Side-chain swaps in a minibinder against a clostridial phosphoesterase

A tyrosine on a loop marked one edge of the target site, beside helices that mixed leucine and alanine with polar and charged residues. The target was a phosphoesterase from an unclassified Clostridium, possibly a single domain of it, and the binder was a helical protein of 70 residues. All structures and outcomes reported here were predictions from a structural model, plausible but untested by experiment.

Target sequence: MKLMFASDIHGNAYFCNKLKEAYNKEQPEKLILLGDLLYNKSLLSFGRNNERQKTAGILNDLMDYIIAVRGNCDTDLDQALLYFPIMSDYKKLNVDGYEFFITHGHLYNKYHLPPSDKKVILIHGHTHVPCIENTKEYMYLNPGSISDPREGNPNTYMIYENKEFIIKDLEGHEFKSINLDECY

Starting binder: QEEFDESFEKFVELNEEDEEEFEEFAEVFGGYSKEELEEILKRGFKWALEEGLSSKLLKIYYRIYAEFLQ

Predicted starting complex, target first:
């Protein structure tokens, strides 16, 4: 099973196209979007809605392959533009005997862990900073932002394959990784 | 007939801030084909049955139907 994670597109159609190009190269079974899909607060209202529409169109082409969670900037009107549901606060996926807790990061994060009987594999965005952090209580993974990276980081996405998480830049080069069987 | 139409409009009425947001999207929705808008509504109401639907989003879907598909 191969999964692709991306976050914080913020209505940037140029980088959303780059994400689609990476999706086509990686050939994952699912694209998992961690929220803040269409709102670009850097643009004026007309330009913002034009970029929102273009970004929605790119994502709608992939609708059958997308799993998404709600970001803090995602609105009910954004949902109305999209052919896949985006308003769940979290999703749980069982992959290779591990449970992934998938969220945006504004509700659940390392300071507000979801209740669990097991060590949490916490996957979220929101910070725009690619991160892998492994502790006894949680493993935290953040793909960074495909469009608006912060703290001097590259534009990134994350792949899961063969029990390994790999954060990559847009050229497909590895930035960070962790193996679940060795490190969980 | 006219009284019913006024009652329906009040039922789907959004607050002032949300009305401004809907008006910004109205040109975008008008650019969709009828088939595309029907797919949006079909998928939206399916999700409502499976995951629940906010009152605002339900009103948005009814507004799309009333303004663009009738």
């Amino acid at each position: 099973m191969k999964l692709m994670f991306a976050s914080d597109i913020h209505g940037n159609a140029y980088f959303c196209n780059k994400l689609k190009e990476a999706y086509n190269k990686e050939q994952p079974e699912k694209l998992i979007l961690l929220g803040d899909l269409l709102y670009n607060k850097s643009l004026l209202s007309f330009g913002r809605n034009n970029e929102r529409q273009k970004t929605a169109g790119i994502l709608n082409d992939l609708m059958d392959y997308i799993i998404a969670v709600r970001g803090n900037c995602d609105t009910d009107l954004d949902q109305a533009l999209l052919y896949f549901p985006i308003m769940s606060d979290y999703k749980k996926l069982n992959v290779d005997g591990y449970e992934f807790f998938i969220t945006h990061g504004h509700l659940y994060n390392k300071y507000h862990l979801p209740p669990s009987d097991k060590k949490v594999i916490l996957i979220h965005g929101h910070t725009h900073v690619p991160c892998i952090e492994n502790t006894k209580e949680y493993m935290y993974l953040n793909p960074g932002s495909i469009s608006d990276p912060r703290e001097g980081n590259p534009n990134t996405y994350m792949i899961y394959e063969n029990k390994e998480f790999i954060i990559k830049d847009l050229e497909g080069h590895e930035f960070k990784s962790i193996n679940l069987d060795e490190c969980y | 007939q006219e009284e019913f139409d006024e009652s329906f409009e009040k039922f789907v009425e959004l607050n002032e801030e949300d009305e401004e947001e809907f008006e910004e999207f109205a040109e975008v929705f008008g650019g969709y084909s009828k088939e595309e808008l029907e797919e949006i509504l079909k998928r939206g109401f399916k999700w409502a049955l499976e995951e629940g639907l906010s009152s605002k989003l339900l009103k948005i879907y009814y507004r799309i139907y009333a303004e663009f598909l009738q």

The binder met the site mainly through its second, third and fourth helices. Each mutant was made from the best design so far and compared with it. Swapped residues always belonged to the binder.

1. Once leucine was introduced in place of Ile40 and histidine in place of Arg43, the predicted interaction strengthened greatly. In the third helix, Leu40 kept isoleucine's contact with target Tyr83 and also reached Leu81, while His43 lay against Met63 and Tyr83 as arginine had. Binder Glu24 gained a salt bridge to target Arg52, although binder Phe25 left Arg52 and Leu77. Leucine, branching farther from the backbone, may have fitted this nonpolar patch better, but neither swap was tested alone. Both were kept.

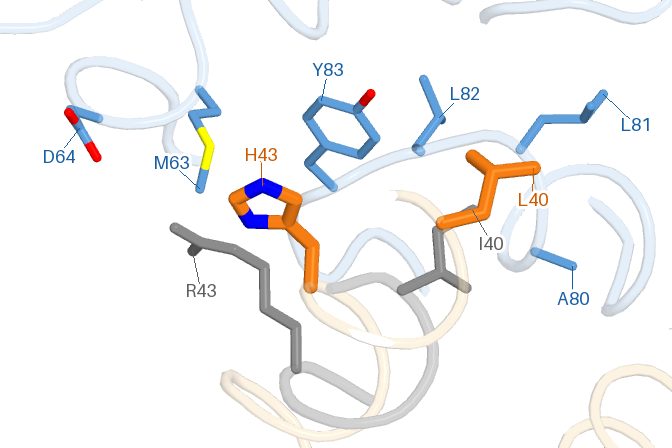
Leucine and histidine in place of Ile40 and Arg43 near target Met63, Leu81 and Tyr83, with old side chains gray, new ones orange and target residues blue. These views use one predicted model apiece and draw its polar contacts as dashes; the text goes by what most predictions agree on, which may be fewer bonds.

2. For serine in place of Gly31 and lysine in place of Glu39, the model indicated improved binding. Glycine had made no lasting contact from the second helix, whereas the serine hydroxyl hydrogen-bonded to target Gln53, a plausible source of the gain. Lys39 rested against target Tyr83 as glutamate had. Both swaps were carried forward.

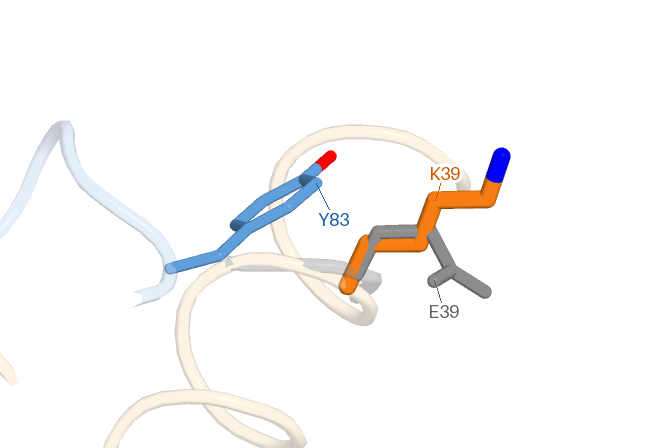
Lysine in place of Glu39, beside target Tyr83.

3. Taken together, asparagine in place of Glu21 and lysine in place of Leu57 appeared to disfavor predicted binding strongly. Glu21 had touched target Thr75, and Leu57, in the fourth helix, had covered Asp76, Gln79 and Ala80. The model could not place the mutant reliably, so any penalty for burying lysine's charge remained conjecture.

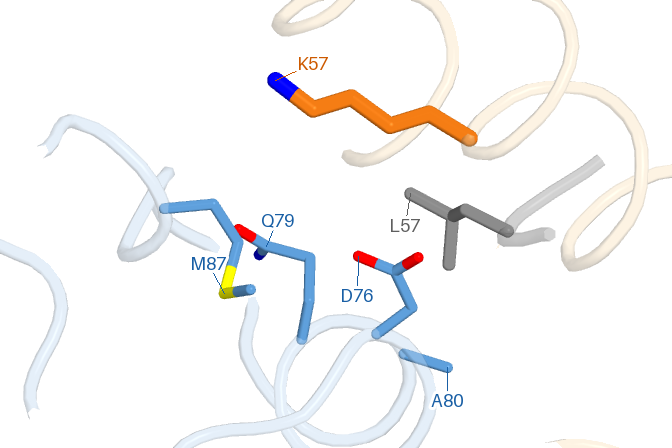
Lysine in place of Leu57, with target Asp76, Gln79 and Ala80.

4. Against the best design so far, the mutant with proline in place of Ser33, aspartate in place of Glu38 and arginine in place of Trp47 lost heavily on predicted affinity. Positions 33 and 38 stayed clear of the target. Trp47, in the third helix, had touched target Gln79, Phe84 and Pro85, and arginine gave up Gln79. The distant salt bridge from binder Glu24 also broke, and no single swap could be blamed.

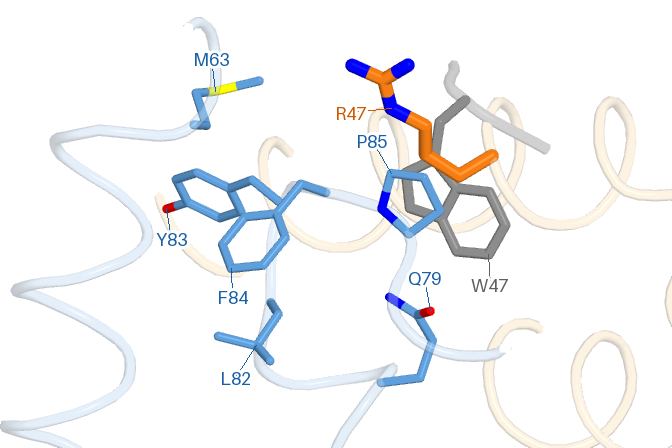
Arginine in place of Trp47, with target Gln79, Phe84 and Pro85.

5. Phenylalanine in place of both Leu14 and Tyr61, with arginine in place of Trp47, yielded a binder predicted to be looser. Loop position 14 made no stable contact, and Phe61 met target Ala80 as tyrosine had. Arg47 retained only Pro85, and binder Val28 lost its backbone hydrogen bond to target Gln53. Either loss might have contributed.

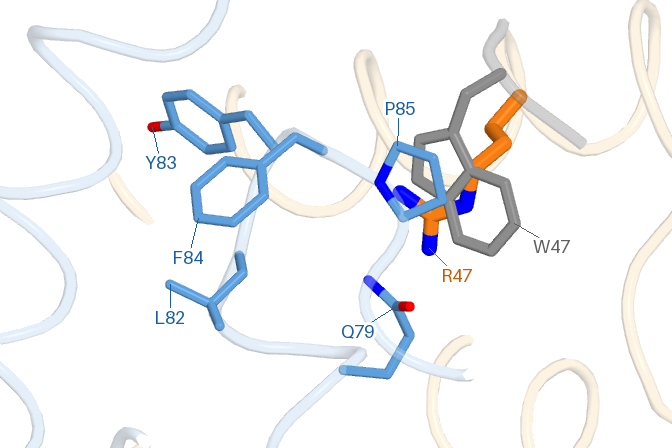
Arginine in place of Trp47, near target Phe84 and Pro85.

6. Once isoleucine stood in place of Leu40, arginine in place of Trp47 and asparagine in place of Leu57, the modelled interaction weakened sharply. Arg47 hydrogen-bonded to the backbone of target Gln79 and Leu82. Ile40, however, only grazed Ala80, Leu81 and Tyr83, and Asn57 scarcely reached Asp76. The lost leucine packing probably outweighed the new bonds.

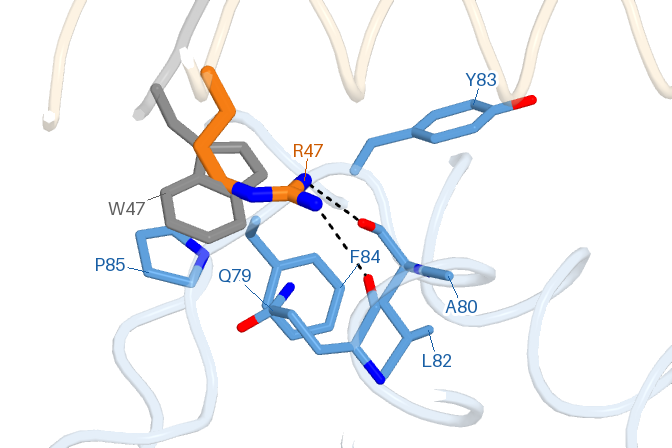
Arginine in place of Trp47, with target Gln79, Leu82 and Tyr83.

7. For arginine in place of Glu21 and glutamate in place of Lys56, the model indicated severely impaired binding. Arg21, in the second helix, added a hydrogen bond to target Thr75 and a contact with Leu77. Lys56 had lain against target Asp76, which Glu56 hardly met. Repulsion between the carboxylates was a likely cause, though not an isolated one.

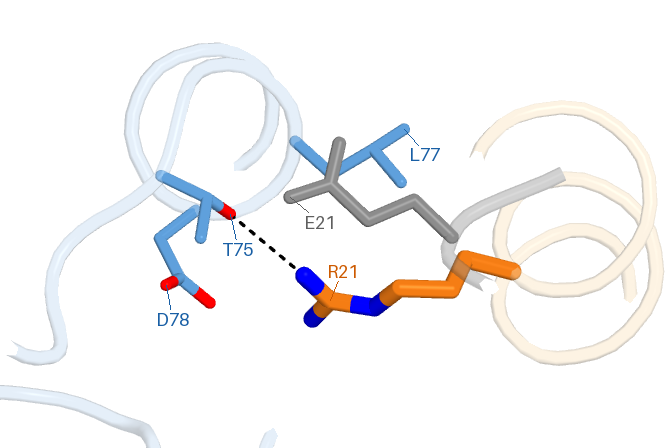
Arginine in place of Glu21, near target Thr75 and Leu77.

8. Taken as a set, aspartate in place of Glu27, arginine in place of Tyr32 and glutamine in place of Glu51 appeared to disfavor computed binding strongly. Glu27 had hydrogen-bonded to target Ser45 and Asn49, and aspartate, perhaps too short, reached neither. In the loop, Arg32 gave up Gln53, stayed on Leu81, bonded to its backbone and touched Tyr83. Gln51 only brushed Pro85, where glutamate had rested.

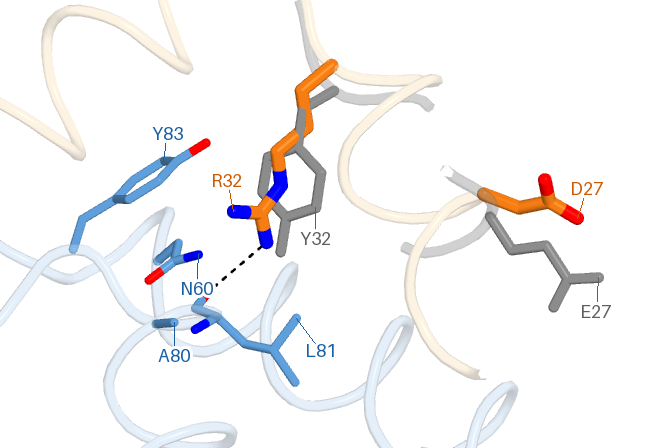
Arginine and aspartate in place of Tyr32 and Glu27, with target Leu81 and Tyr83, the old binder laid onto the new pose.

9. Against the best design so far, the mutant with alanine in place of Glu21 and isoleucine in place of Leu40 lost by a wide margin on predicted affinity. Ala21 left target Thr75, and Ile40 left Leu81 and only skimmed Ala80 and Tyr83. Isoleucine had again made less contact than its isomer, suggesting that shape mattered here beyond hydrophobicity.

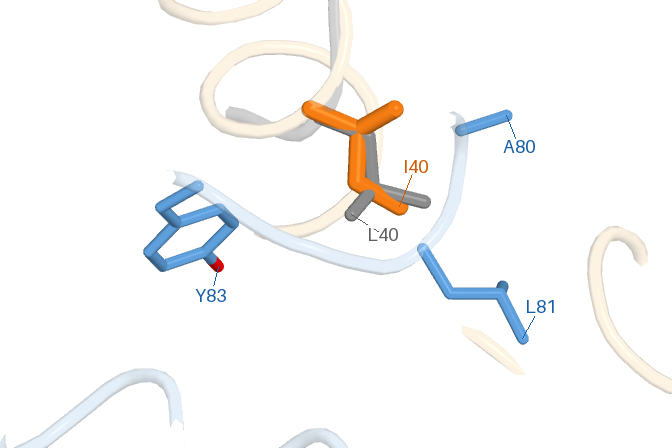
Isoleucine in place of Leu40, with target Ala80, Leu81 and Tyr83.

10. Methionine in place of Glu27, isoleucine in place of Lys39 and lysine in place of Ile60 yielded a binder expected to be far looser. No dependable arrangement of the complex emerged. Methionine was poorly suited to glutamate's hydrogen bonds with target Ser45 and Asn49, and lysine put a charge where Ile60 had met Asp76 and Leu77, but both explanations were speculative.

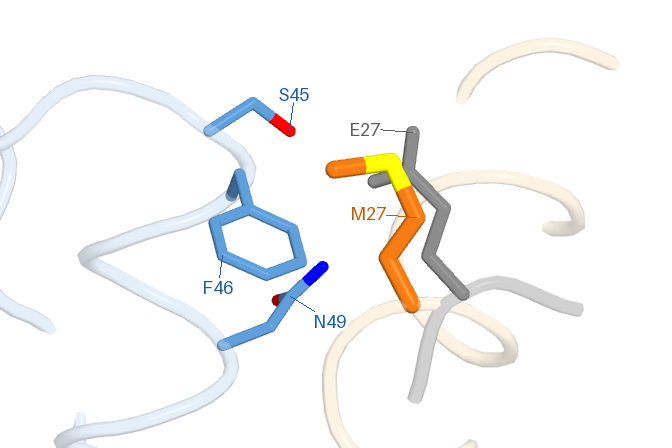
Methionine in place of Glu27 near target Ser45 and Asn49, the mutant laid onto the earlier design's pose.

11. Once tryptophan was introduced in place of Glu51 and isoleucine in place of Leu57, the predicted interaction weakened greatly. Trp51 added target Phe84 to the existing Pro85 contact. Ile57 kept Asp76 and Gln79 but lost Ala80, and binder Ser54 no longer hydrogen-bonded to Asp76. Branching near the backbone may have unsettled the fourth helix, although these modest changes did not explain so large a loss.

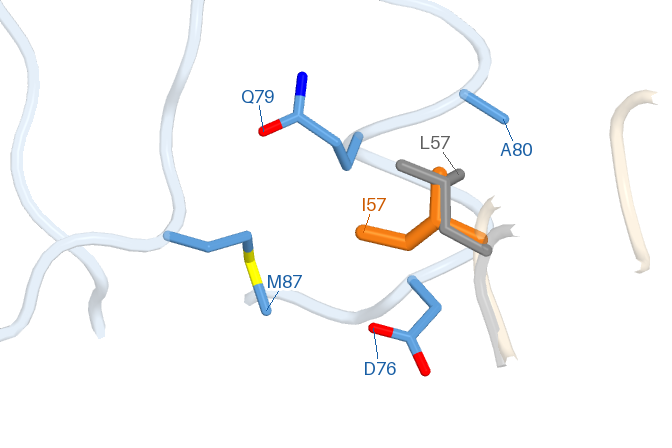
Isoleucine in place of Leu57, with target Asp76, Gln79 and Ala80.

12. For arginine in place of Leu14 and valine in place of Ile60, the model indicated impaired binding. Position 14 remained off the interface. Val60 held target Leu77 but lost Asp76, as did binder Ser54, suggesting that isoleucine's extra carbon had helped seat the fourth helix.

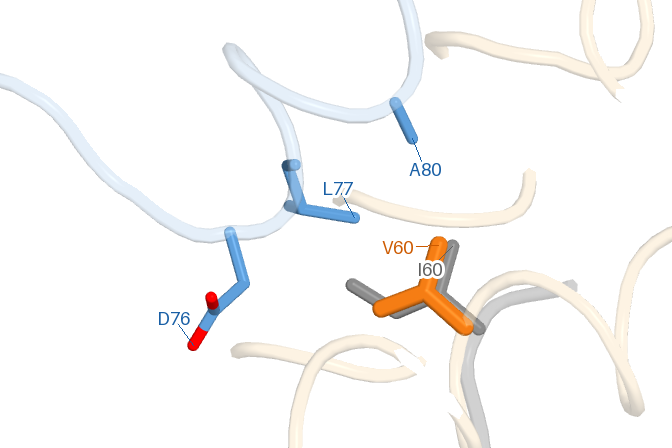
Valine in place of Ile60, with target Asp76 and Leu77.

13. Taken together, aspartate in place of Glu24, threonine in place of Ile60 and glutamate in place of Tyr61 appeared to disfavor modelled binding strongly. The mutant's placement was too uncertain to yield contacts. The swaps had shortened the partner of target Arg52 and set polar groups where Leu77 and Ala80 had been covered, and any of them might have been costly.

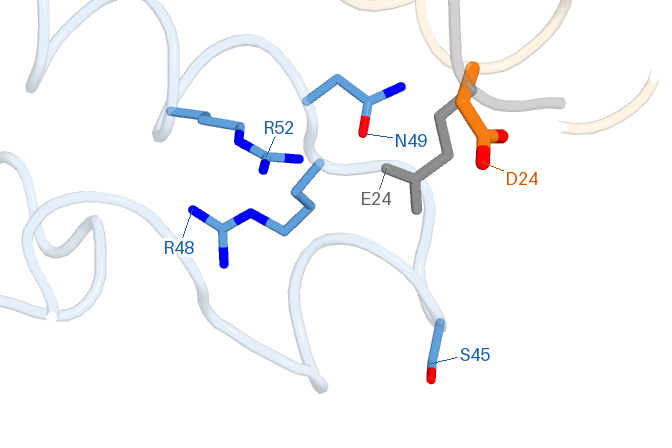
Aspartate in place of Glu24, near target Asn49 and Arg52.

14. Against the best design so far, the mutant with threonine in place of Leu14, alanine in place of Val28 and valine in place of Leu57 lost on predicted affinity. Thr14 made no lasting contact. Ala28, in the second helix, kept the backbone bond to target Gln53 but lost valine's contacts with Asn49, Leu77 and Leu81, while Val57 lost Ala80. The smaller side chains presumably left gaps.

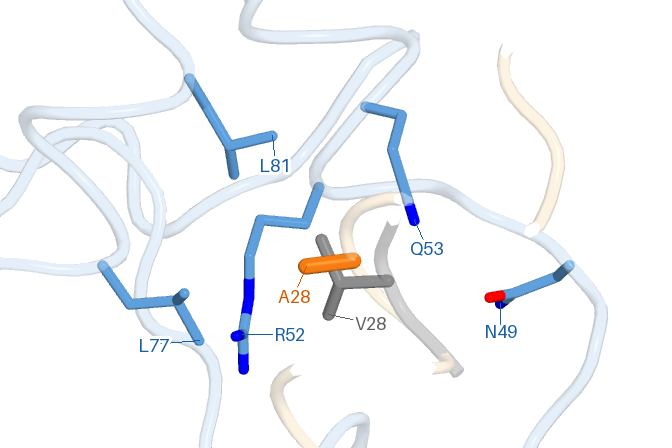
Alanine in place of Val28, with target Gln53, Leu77 and Leu81.

15. Asparagine in place of Gly44, arginine in place of Trp47 and glutamate in place of Ser55 yielded a binder predicted to be tighter. Where glycine had made no stable contact, Asn44 rested on target Ala80 and hydrogen-bonded to its backbone. Arg47 kept only Gln79, and position 55 stayed off the target. Binder Phe25 gained Asp76 and Leu77, while Glu24 lost its salt bridge. Since Arg47 had also appeared in weaker mutants, Asn44 was the likeliest contributor, though this was unproven. All three swaps were kept.

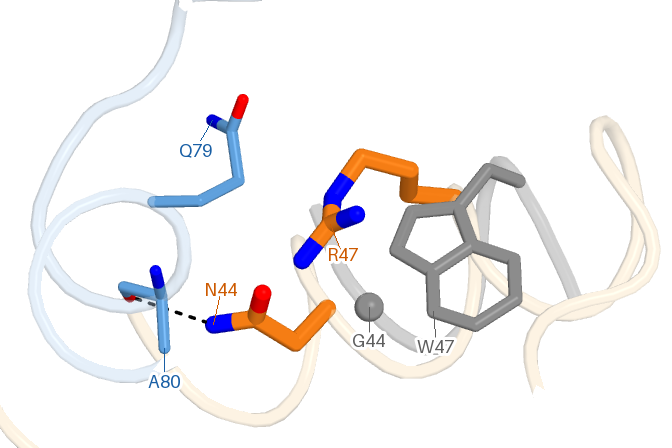
Arginine and asparagine in place of Trp47 and Gly44, with target Gln79 and Ala80, the old binder laid onto the new pose.

This mutant, combining the swaps of mutants 1, 2 and 15, was the best overall. It was predicted to bind far better than the starting design, through a confidently modelled interface.

Final binder: QEEFDESFEKFVELNEEDEEEFEEFAEVFGSYSKEELEKLLKHNFKRALEEGLSEKLLKIYYRIYAEFLQ

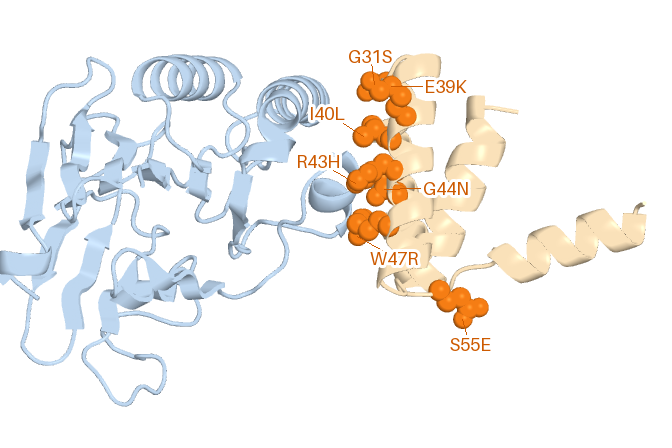
The final complex, with the target pale blue, the binder pale orange and side chains that differ from the start as orange spheres.

The predictions favored close nonpolar cover of target Leu77, Ala80, Leu81 and Tyr83, supplied by binder Phe25, Val28, Phe29, Tyr32, Leu40 and Tyr61, with His43 against Tyr83. Around this core they favored polar side chains able to reach a partner: Glu27 for target Ser45, Ser31 for Gln53, Glu36 for Tyr83 and Asn44 for the backbone of Ala80. Target Asp76 was best met by a positive Lys56 with Leu57 alongside, whereas position 47 could hold tryptophan or arginine, depending on the accompanying swaps.

The predictions disfavored isoleucine at binder position 40, an acid at 56, smaller side chains at 27, 28 and 60, and every replacement tried for Leu57. Glu21 ended close to the like charge of target Asp76, yet no mutant replacing it was predicted to bind better. Because swaps always came in combination, these preferences remained inferences.